Engineer: An arginine stands out on a helix otherwise lined with hydrophobic side chains at this site. The target is a YqcC-like domain-containing protein, and the binder is an antibody Fv.

Target: MSDQAEVYDELAAALRELEATMRATNLWRMEEPEARAFNSQQPFCIDTMSMPQWLRYIFIARLQILVDNRAPLPASCDVAPAVDAWLIQDGAGAQDRALMKKVVEDIDRLVTHN

Starting design: VH: QVQLQESGPGLVKPSETLSLTCTVSGFSVSGSGWHWVRQAPGKGLEWLGVIEVGVWTFYNTPFTSRLTISVDTSKNQFSLKLSSVTAADTAVYYCAREVRYYFEHWGQGTLVTVSS VL: EIVLTQSPDFQSVTPKEKVTITCRASQSVSNRLHWYQQKPDQSPKLLIKHASTLESGIPSRFSGSGSGTDFTLTINSLEAEDAATYYCQQGFIEPYTFGQGTKLEIK

Predicted structure:
């Protein structure tokens, strides 16, 4: 049975795991972007904030609202490739990349396969 | 200056697939959320769904089984396919660009009539 | 989904009068409530974003107010060209939704 209540519980747990992983890889502690940064017209707001800022203040924040309201989930989600690409450009070590890729892939899968 | 223009057949037979393309100029389709909104004759606006490239796709609940929104980045276009159409799908279809939760740019709209 | 209820559905008004249109959300949408004007055979046009911010190029006789669940679009000193249908839209959570519309006609 594809139980929507179970999907929301799993997604909530996956969002907590993403936060925990970002803390463990030193990607969580950063300043909230200025209000104007959220008006970016570039993918992932790449011209006004970092990928960790985008993950924390846009991606996690938006998905948490969906979970909290038991709202319909996206038909597809495919954020993990962009996160991995950014980590490569940022010079992250292989272990940190693997940890981050895994937790974001888990969220992508849960949203897409709900 | 951002411009959006819908194109596609104005007449579709029942049970067939409605297919529309929005051509975007003045901005990359890889940025922003790209939406489809429709309006049945004499009725209000109905949000159909959105694609944000490399992030996600959302479809409004009544359309989850019939609607596909896709992007062709090489042509700077995004598209709508709505399968198994009926007369209830007759509407003006708009493409729109989201900026921070609102629709700043709209196409001119294209009427699609579903009729035998 | 968040239901937006506009009032009134229809209003016939005299030029130079003040017009108030309300939009009530079924749950809080914070300030992510936006207003559009649509004239016959035209696409919607953004008037007010984020409850109260006037879009560039829109006459100052238009204003918006409210937050949470109760929002108001005000037209001070109505002009003949303001005859149109007005829609509110929430961008707080997908699916984005529109109010049912308020049609203004000029007497």
């Amino acid at each position: 049975m594809s139980d929507q209540a179970e999907v929301y519980d799993e997604l909530a747990a996956a969002l907590r795991e993403l936060e925990a992983t970002m803390r463990a890889t030193n990607l969580w502690r950063m300043e909230e972007p200025e209000a104007r940064a959220f008006n970016s017209q570039q993918p992932f707001c790449i011209d006004t904030m970092s990928m960790p800022q985008w993950l924390r203040y846009i991606f996690i924040a938006r998905l948490q609202i969906l979970v909290d309201n038991r709202a319909p989930l996206p038909a597809s989600c495919d954020v993990a490739p962009a996160v991995d690409a950014w980590l490569i450009q940022d010079g992250a070590g292989a272990q940190d990349r693997a940890l981050m890729k895994k937790v974001v892939e888990d969220i992508d899968r849960l949203v897409t396969h709900n | 200056q951002v411009q959006l223009q819908e194109s596609g057949p104005g007449l579709v037979k029942p049970s067939e697939t409605l297919s529309l393309t929005c051509t975007v100029s003045g901005f990359s389709v890889s940025g922003s959320g790209w939406h489809w909104v429709r309006q049945a004759p004499g009725k209000g606006l109905e949000w159909l769904g959105v694609i944000e490239v490399g992030v996600w796709t959302f479809y409004n609940t009544p359309f989850t089984s019939r609607l596909t929104i896709s992007v062709d980045t090489s042509k700077n276009q995004f598209s709508l396919k709505l399968s198994s159409v009926t007369a209830a799908d007759t509407a003006v279809y708009y493409c729109a660009r989201e900026v921070r939760y609102y629709f700043e740019h709209w196409g001119q709209g294209t009427l699609v009539t579903v009729s035998s | 989904e968040i239901v937006l209820t506009q009032s009134p559905d229809f209003q016939s008004v005299t030029p130079k009068e003040k017009v108030t249109i309300t939009c009530r959300a079924s749950q809080s949408v914070s300030n992510r409530l936006h207003w559009y004007q649509q004239k016959p055979d035209q696409s919607p046009k953004l008037l007010i974003k984020h409850a109260s911010t006037l879009e560039s190029g829109i006459p100052s006789r238009f204003s918006g107010s409210g937050s949470g669940t109760d929002f108001t679009l005000t037209i001070n000193s109505l002009e003949a060209e303001d005859a149109a249908t007005y829609y509110c839209q929430q961008g707080f959570i997908e699916p984005y939704t529109f109010g049912q519309g308020t049609k203004l006609e000029i007497k």

Analyst: Every structure and outcome here reflects a computational prediction, not a laboratory measurement. H: and L: mark the binder's heavy and light chains, and residues without a prefix are the target's. Numbering runs sequentially along each chain. Each step is compared with the working design, the best so far.

Engineer: H:Arg100, in CDR-H3, hydrogen-bonds to Asn39. Were the binder to carry H:Arg100 to Pro, how would it fare?

Analyst: Likely on par with the starting design, which stays. Proline loses the bond and only grazes Phe38, suggesting that the arginine contributes little overall.

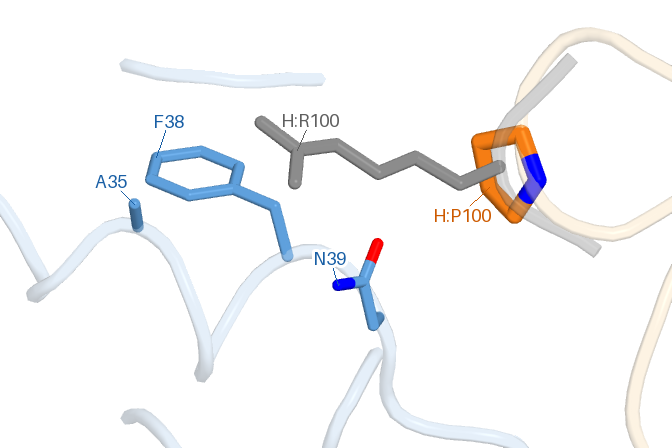
H:Arg100 to Pro near Ala35, Phe38 and Asn39, with the old side chain gray, the new one orange and target residues blue. Dashes in these pictures mark polar contacts in a single prediction; some don't hold up in repeat predictions, and the text doesn't count them.

Engineer: H:Ser30, in CDR-H1, just brushes Pro43. What is the expected effect of H:Ser30 to Asp?

Analyst: Essentially none is expected, so serine stays. Aspartate also only brushes Pro43, probably too peripherally for its charge to matter.

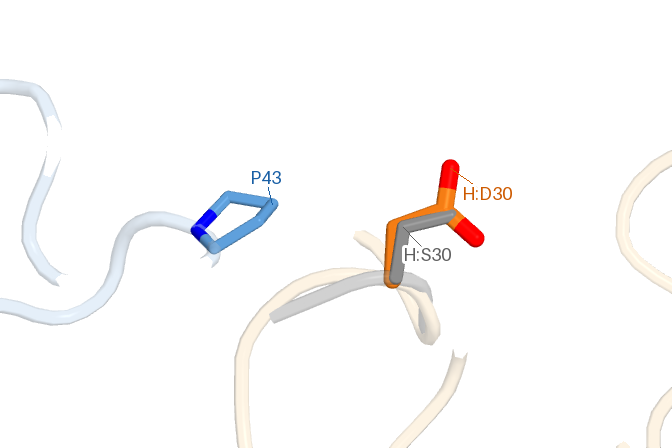
H:Ser30 to Asp beside Pro43.

Engineer: H:Trp56, in CDR-H2, rests against Phe59, Leu63, Pro74 and Cys77. Does H:Trp56 to Lys make the binder more or less sticky?

Analyst: Far less sticky, by prediction, so tryptophan stays. The variant cannot be placed reliably on the target. A flexible, charged chain is presumably a poor substitute for a broad ring on this hydrophobic patch.

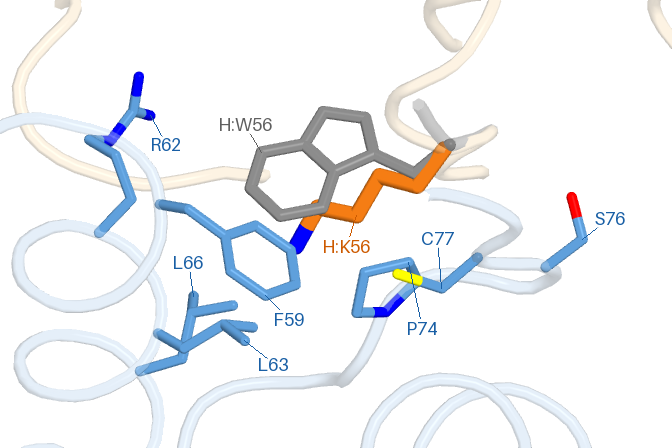
H:Trp56 to Lys, overlaid on the earlier pose, with Phe59, Leu63, Pro74 and Cys77.

Engineer: H:Tyr59, in CDR-H2, lies against Ala75. Weaker or stronger with H:Tyr59 to Leu?

Analyst: Neither, as modelled, and tyrosine stays. Leucine covers Ala75 too, so this contact seems not to need a ring.

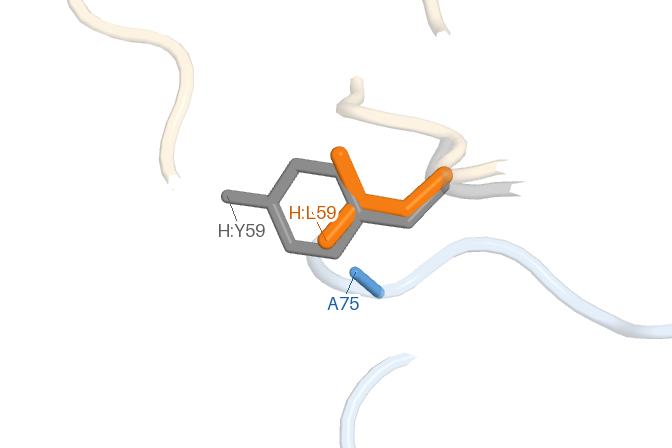
H:Tyr59 to Leu beside Ala75.

Engineer: H:Gly54, in CDR-H2, skims Phe44, Asp78 and Val79. How would H:Gly54 to Ser fare?

Analyst: Likely level with the working design, which keeps glycine. Serine settles against Phe44, and a salt bridge appears between H:Glu52 and the helix's arginine, Arg62, without evident benefit.

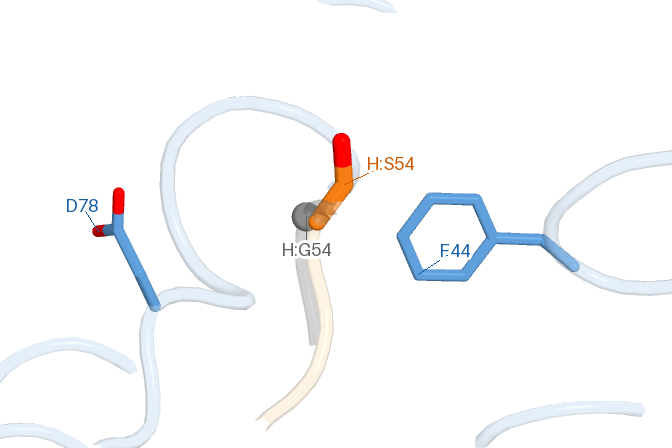
H:Gly54 to Ser near Phe44 and Asp78.

Engineer: H:Arg100 still has its hydrogen bond to Asn39. What is the expected effect of H:Arg100 to Asn?

Analyst: It is expected to enhance binding, and it joins the working design. Asparagine keeps a bond to Asn39 and also fits against Phe38, so a compact amide may suit this helix. The H:Glu52 bridge to Arg62 appears too, though it accompanies no gain in the previous step.

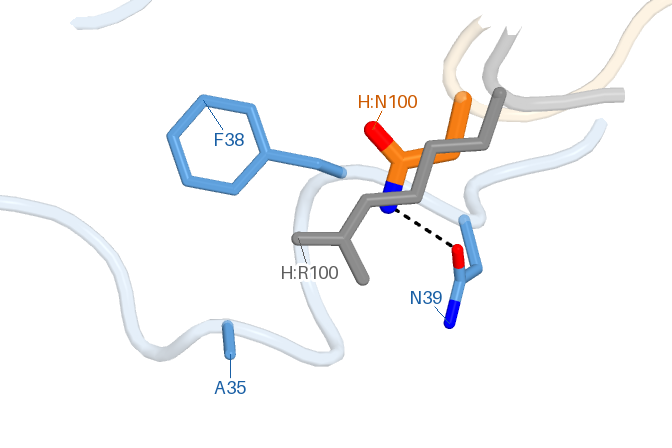
H:Arg100 to Asn near Ala35, Phe38 and Asn39.

Engineer: L:Phe92, in CDR-L3, leans on Ile65. Is the binder more or less sticky with L:Phe92 to Arg?

Analyst: Less sticky, the prediction says, so phenylalanine stays. Arginine hardly reaches Ile65, and neighboring L:Ile93 loses contact with Leu66 and Ala71. This nonpolar stretch probably prefers a ring to a charge.

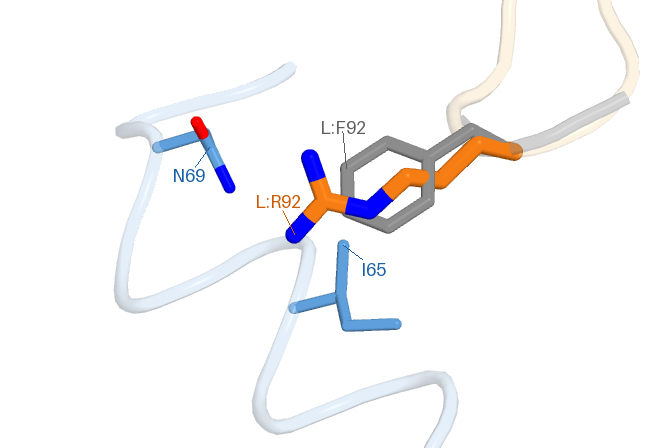
L:Phe92 to Arg near Ile65 and Asn69.

Engineer: H:Asn100 touches Phe38 and hydrogen-bonds to Asn39. Weaker or stronger with H:Asn100 to Tyr?

Analyst: Weaker, as computed, so asparagine stays. Tyrosine lies against Ala35 and Phe38 but drops the bond. Elsewhere, H:Arg97 trades packing against Gln41 for a hydrogen bond to Asn39, H:Ser30 meets Pro43, and L:Tyr96 hydrogen-bonds to Arg62. Of the residues tried here, only asparagine both packs against Phe38 and bonds to Asn39, which may explain its advantage.

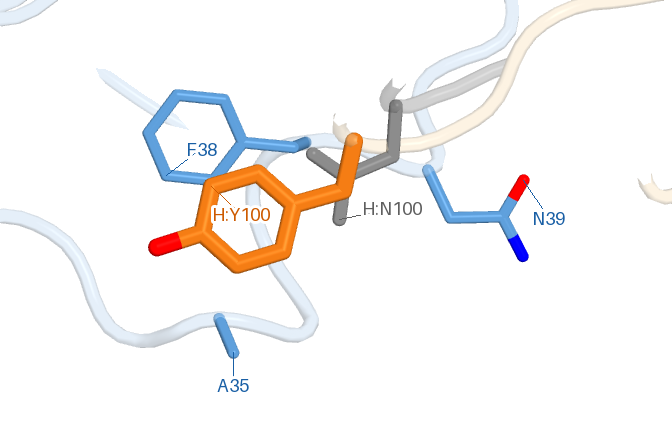
H:Asn100 to Tyr near Ala35, Phe38 and Asn39.

Engineer: H:Val99, in CDR-H3, sits against Asn39. How would a binder carrying H:Val99 to His fare?

Analyst: Likely worse than the working design, which keeps valine. Histidine still meets Asn39, but H:Arg97 loses its packing with Gln41, as does H:Asn100 with Phe38. The larger ring may displace the loop.

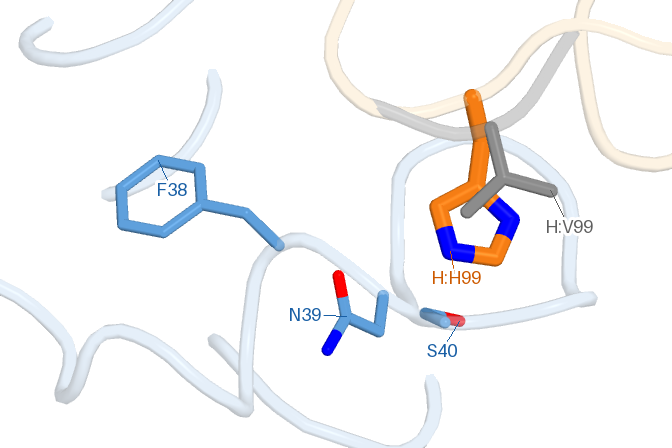
H:Val99 to His near Phe38, Asn39 and Ser40.

Engineer: H:Thr57, in CDR-H2, pairs backbone to backbone with Ala75 and Ser76, and its side chain hydrogen-bonds to Ser76. What should I expect from H:Thr57 to Leu?

Analyst: No appreciable effect is expected, and threonine stays. Leucine gives up the side-chain bond but preserves the backbone pairing, apparently the more important link to this target strand.

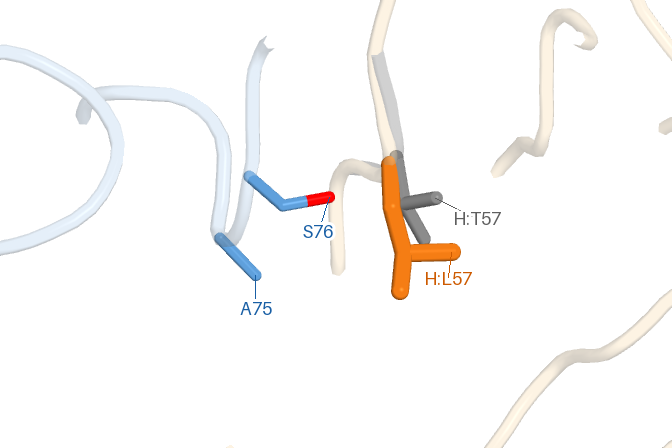
H:Thr57 to Leu beside Ala75 and Ser76.

Engineer: H:Phe58, in CDR-H2, nestles against Leu66, Pro72, Leu73 and Pro74. Is the binder more or less sticky with H:Phe58 to Tyr?

Analyst: It is predicted to be stickier, and the mutation is carried forward. The ring no longer packs against Leu66 but holds the others, and tyrosine hydrogen-bonds to the backbone of Pro72. The added hydroxyl plausibly anchors the ring on this target loop.

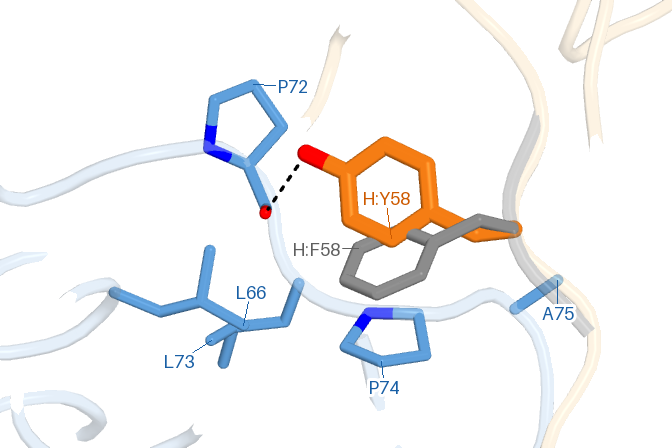
H:Phe58 to Tyr among Leu66, Pro72, Leu73 and Pro74.

Engineer: L:Glu94, in CDR-L3, forms a salt bridge with Arg62. Weaker or stronger with L:Glu94 to Gln?

Analyst: Stronger, as modelled, so the working design takes it. Glutamine only grazes Arg62, Leu66 and Ala71, while H:Arg97 gains a hydrogen bond to Gln41 and H:Asn100 packs against Asn39. The local contacts don't explain the gain. Perhaps, with H:Glu52 already pairing with Arg62, another carboxylate costs more to strip of water than it returns.

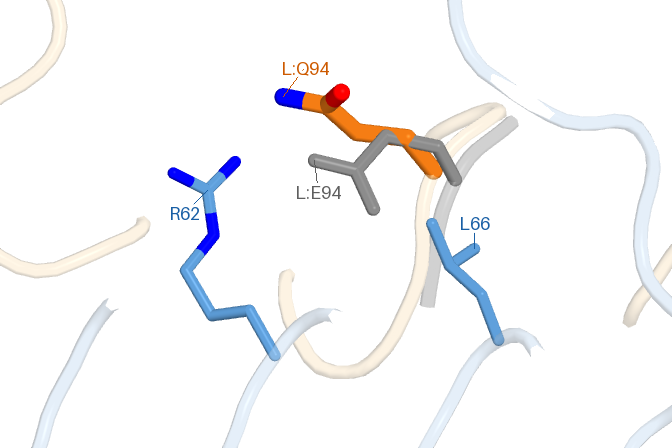
L:Glu94 to Gln near Arg62 and Leu66.

Engineer: L:Phe92 still leans on Ile65. How would L:Phe92 to Tyr fare?

Analyst: Likely on par, so phenylalanine remains. Tyrosine keeps the Ile65 contact that arginine largely loses, consistent with the ring being what counts.

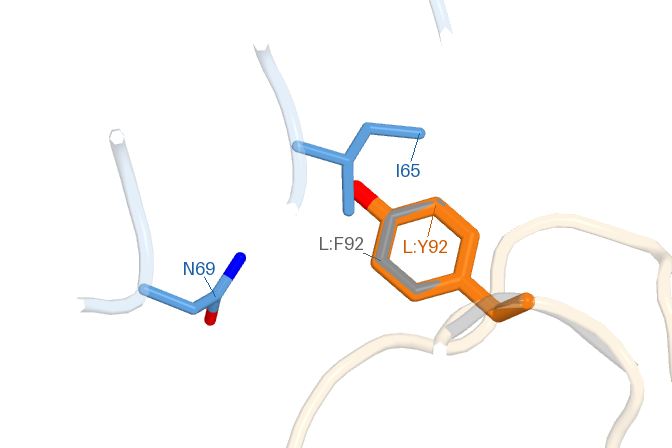
L:Phe92 to Tyr near Ile65 and Asn69.

Engineer: H:Glu52, in CDR-H2, has its salt bridge to Arg62. What is the expected effect of H:Glu52 to Asp?

Analyst: It is expected to diminish binding, so glutamate stays. Aspartate still makes the bridge, but H:Arg97 loses its hydrogen bond to Gln41. Reaching Arg62 with a shorter side chain may strain the surrounding fit.

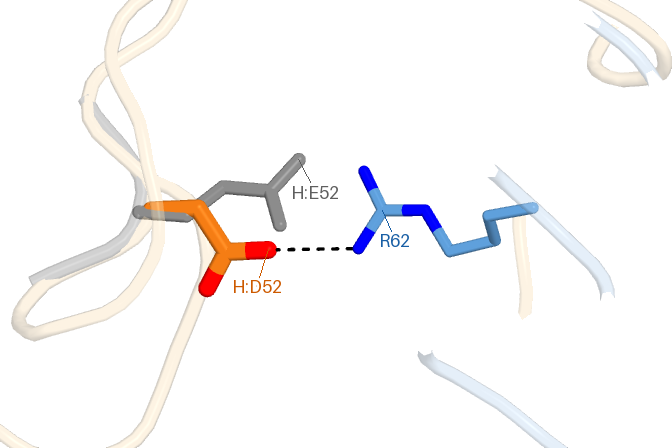
H:Glu52 to Asp beside Arg62.

Engineer: H:Val55, in CDR-H2, tucks against Phe44, Trp54 and Val79, and its backbone hydrogen-bonds to that of Asp78. Is the binder more or less sticky with H:Val55 to Gly?

Analyst: Far less sticky in the prediction, so valine stays. No dependable bound arrangement emerges. Removing the side chain probably leaves a hydrophobic pocket empty and may loosen the backbone pairing.

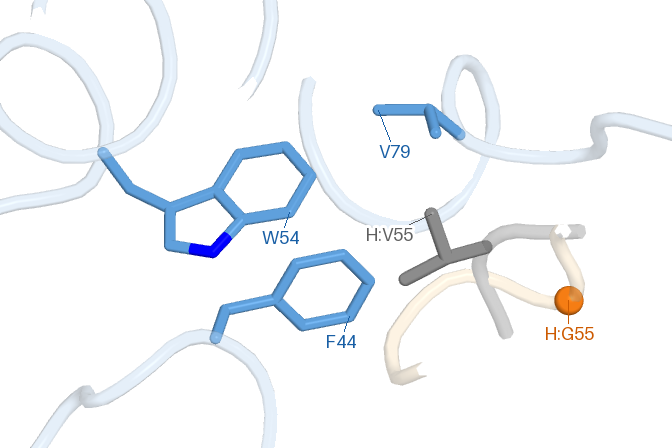
H:Val55 to Gly, overlaid on the earlier pose, with Phe44, Trp54 and Val79.

Engineer: H:Tyr102, in CDR-H3, makes glancing contact with Asn39. Weaker or stronger with H:Tyr102 to Leu?

Analyst: Neither, by prediction, and tyrosine stays. Leucine has no consistent contact with the target, so the position appears marginal.

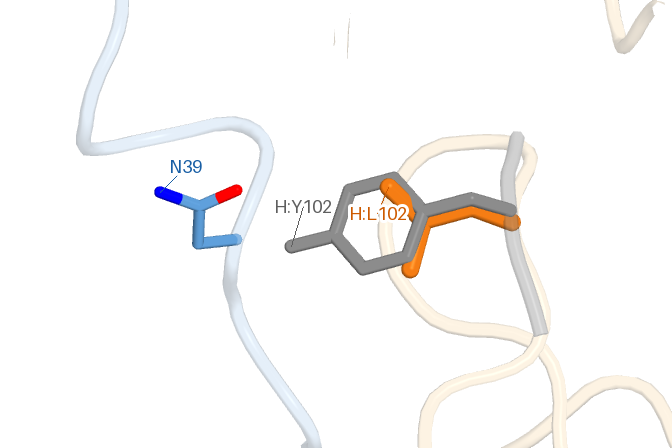
H:Tyr102 to Leu with Asn39.

Engineer: H:Phe27, in CDR-H1, rests on Gln41. Were the binder to carry H:Phe27 to Leu, how would it fare?

Analyst: Likely about the same, so phenylalanine stays. Leucine also rests on Gln41, which seems to suffice, although H:Arg97 loses its bond to Gln41 and H:Asn100 its packing against Asn39.

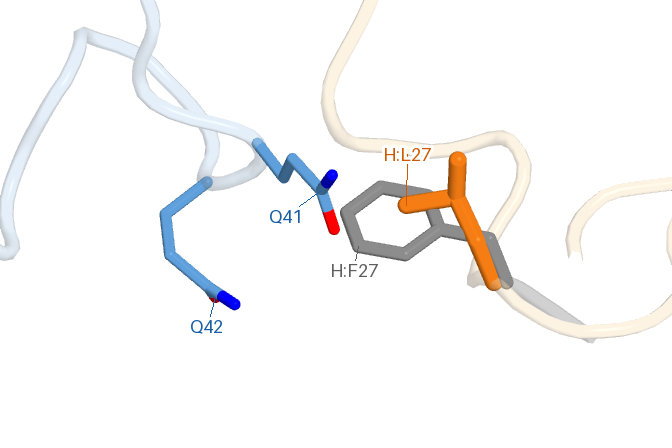
H:Phe27 to Leu near Gln41 and Gln42.

Engineer: Which design is best overall?

Analyst: The one combining H:Arg100 to Asn, H:Phe58 to Tyr and L:Glu94 to Gln. It is predicted to bind far better than the start, with a confidently modelled interface.

Final design: VH: QVQLQESGPGLVKPSETLSLTCTVSGFSVSGSGWHWVRQAPGKGLEWLGVIEVGVWTYYNTPFTSRLTISVDTSKNQFSLKLSSVTAADTAVYYCAREVNYYFEHWGQGTLVTVSS VL: EIVLTQSPDFQSVTPKEKVTITCRASQSVSNRLHWYQQKPDQSPKLLIKHASTLESGIPSRFSGSGSGTDFTLTINSLEAEDAATYYCQQGFIQPYTFGQGTKLEIK

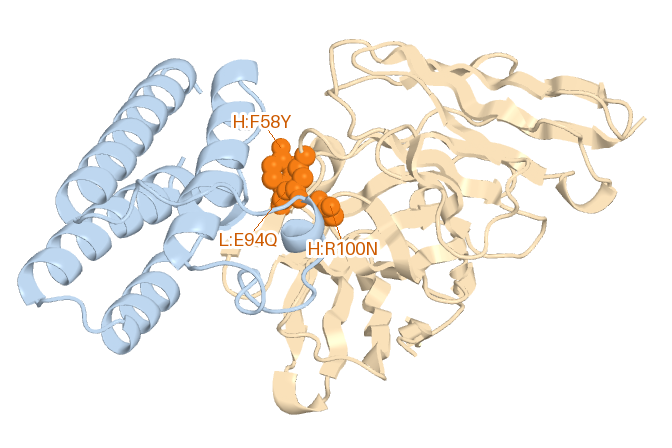
The whole final complex, with the target pale blue, the binder pale orange and side chains that differ from the start as orange spheres.

Engineer: What does this target want from a binder?

Analyst: The predictions favor a hydrophobic core supplied by CDR-H2, with H:Val55 against Phe44, Trp54 and Val79, and the broad ring of H:Trp56 against Phe59, Leu63, Pro74 and Cys77. Alongside it, they favor backbone pairing at H:57 and a tyrosine at H:58 that bonds to the Pro72 backbone.

Around that core, they prefer glutamate's reach at H:52 for Arg62, neutral glutamine at L:94, an aromatic ring at L:92 for Ile65, and compact H:Val99 and H:Asn100 by the helix bearing Phe38 and Asn39. Positions H:27, H:30, H:54, H:57, H:59 and H:102 tolerate the substitutions tried.

Above all, the predictions argue against stripping the side chain from H:55 or putting lysine at H:56. They also disfavor arginine at L:92, rings as bulky as histidine at H:99 or tyrosine at H:100, and a shorter acid at H:52.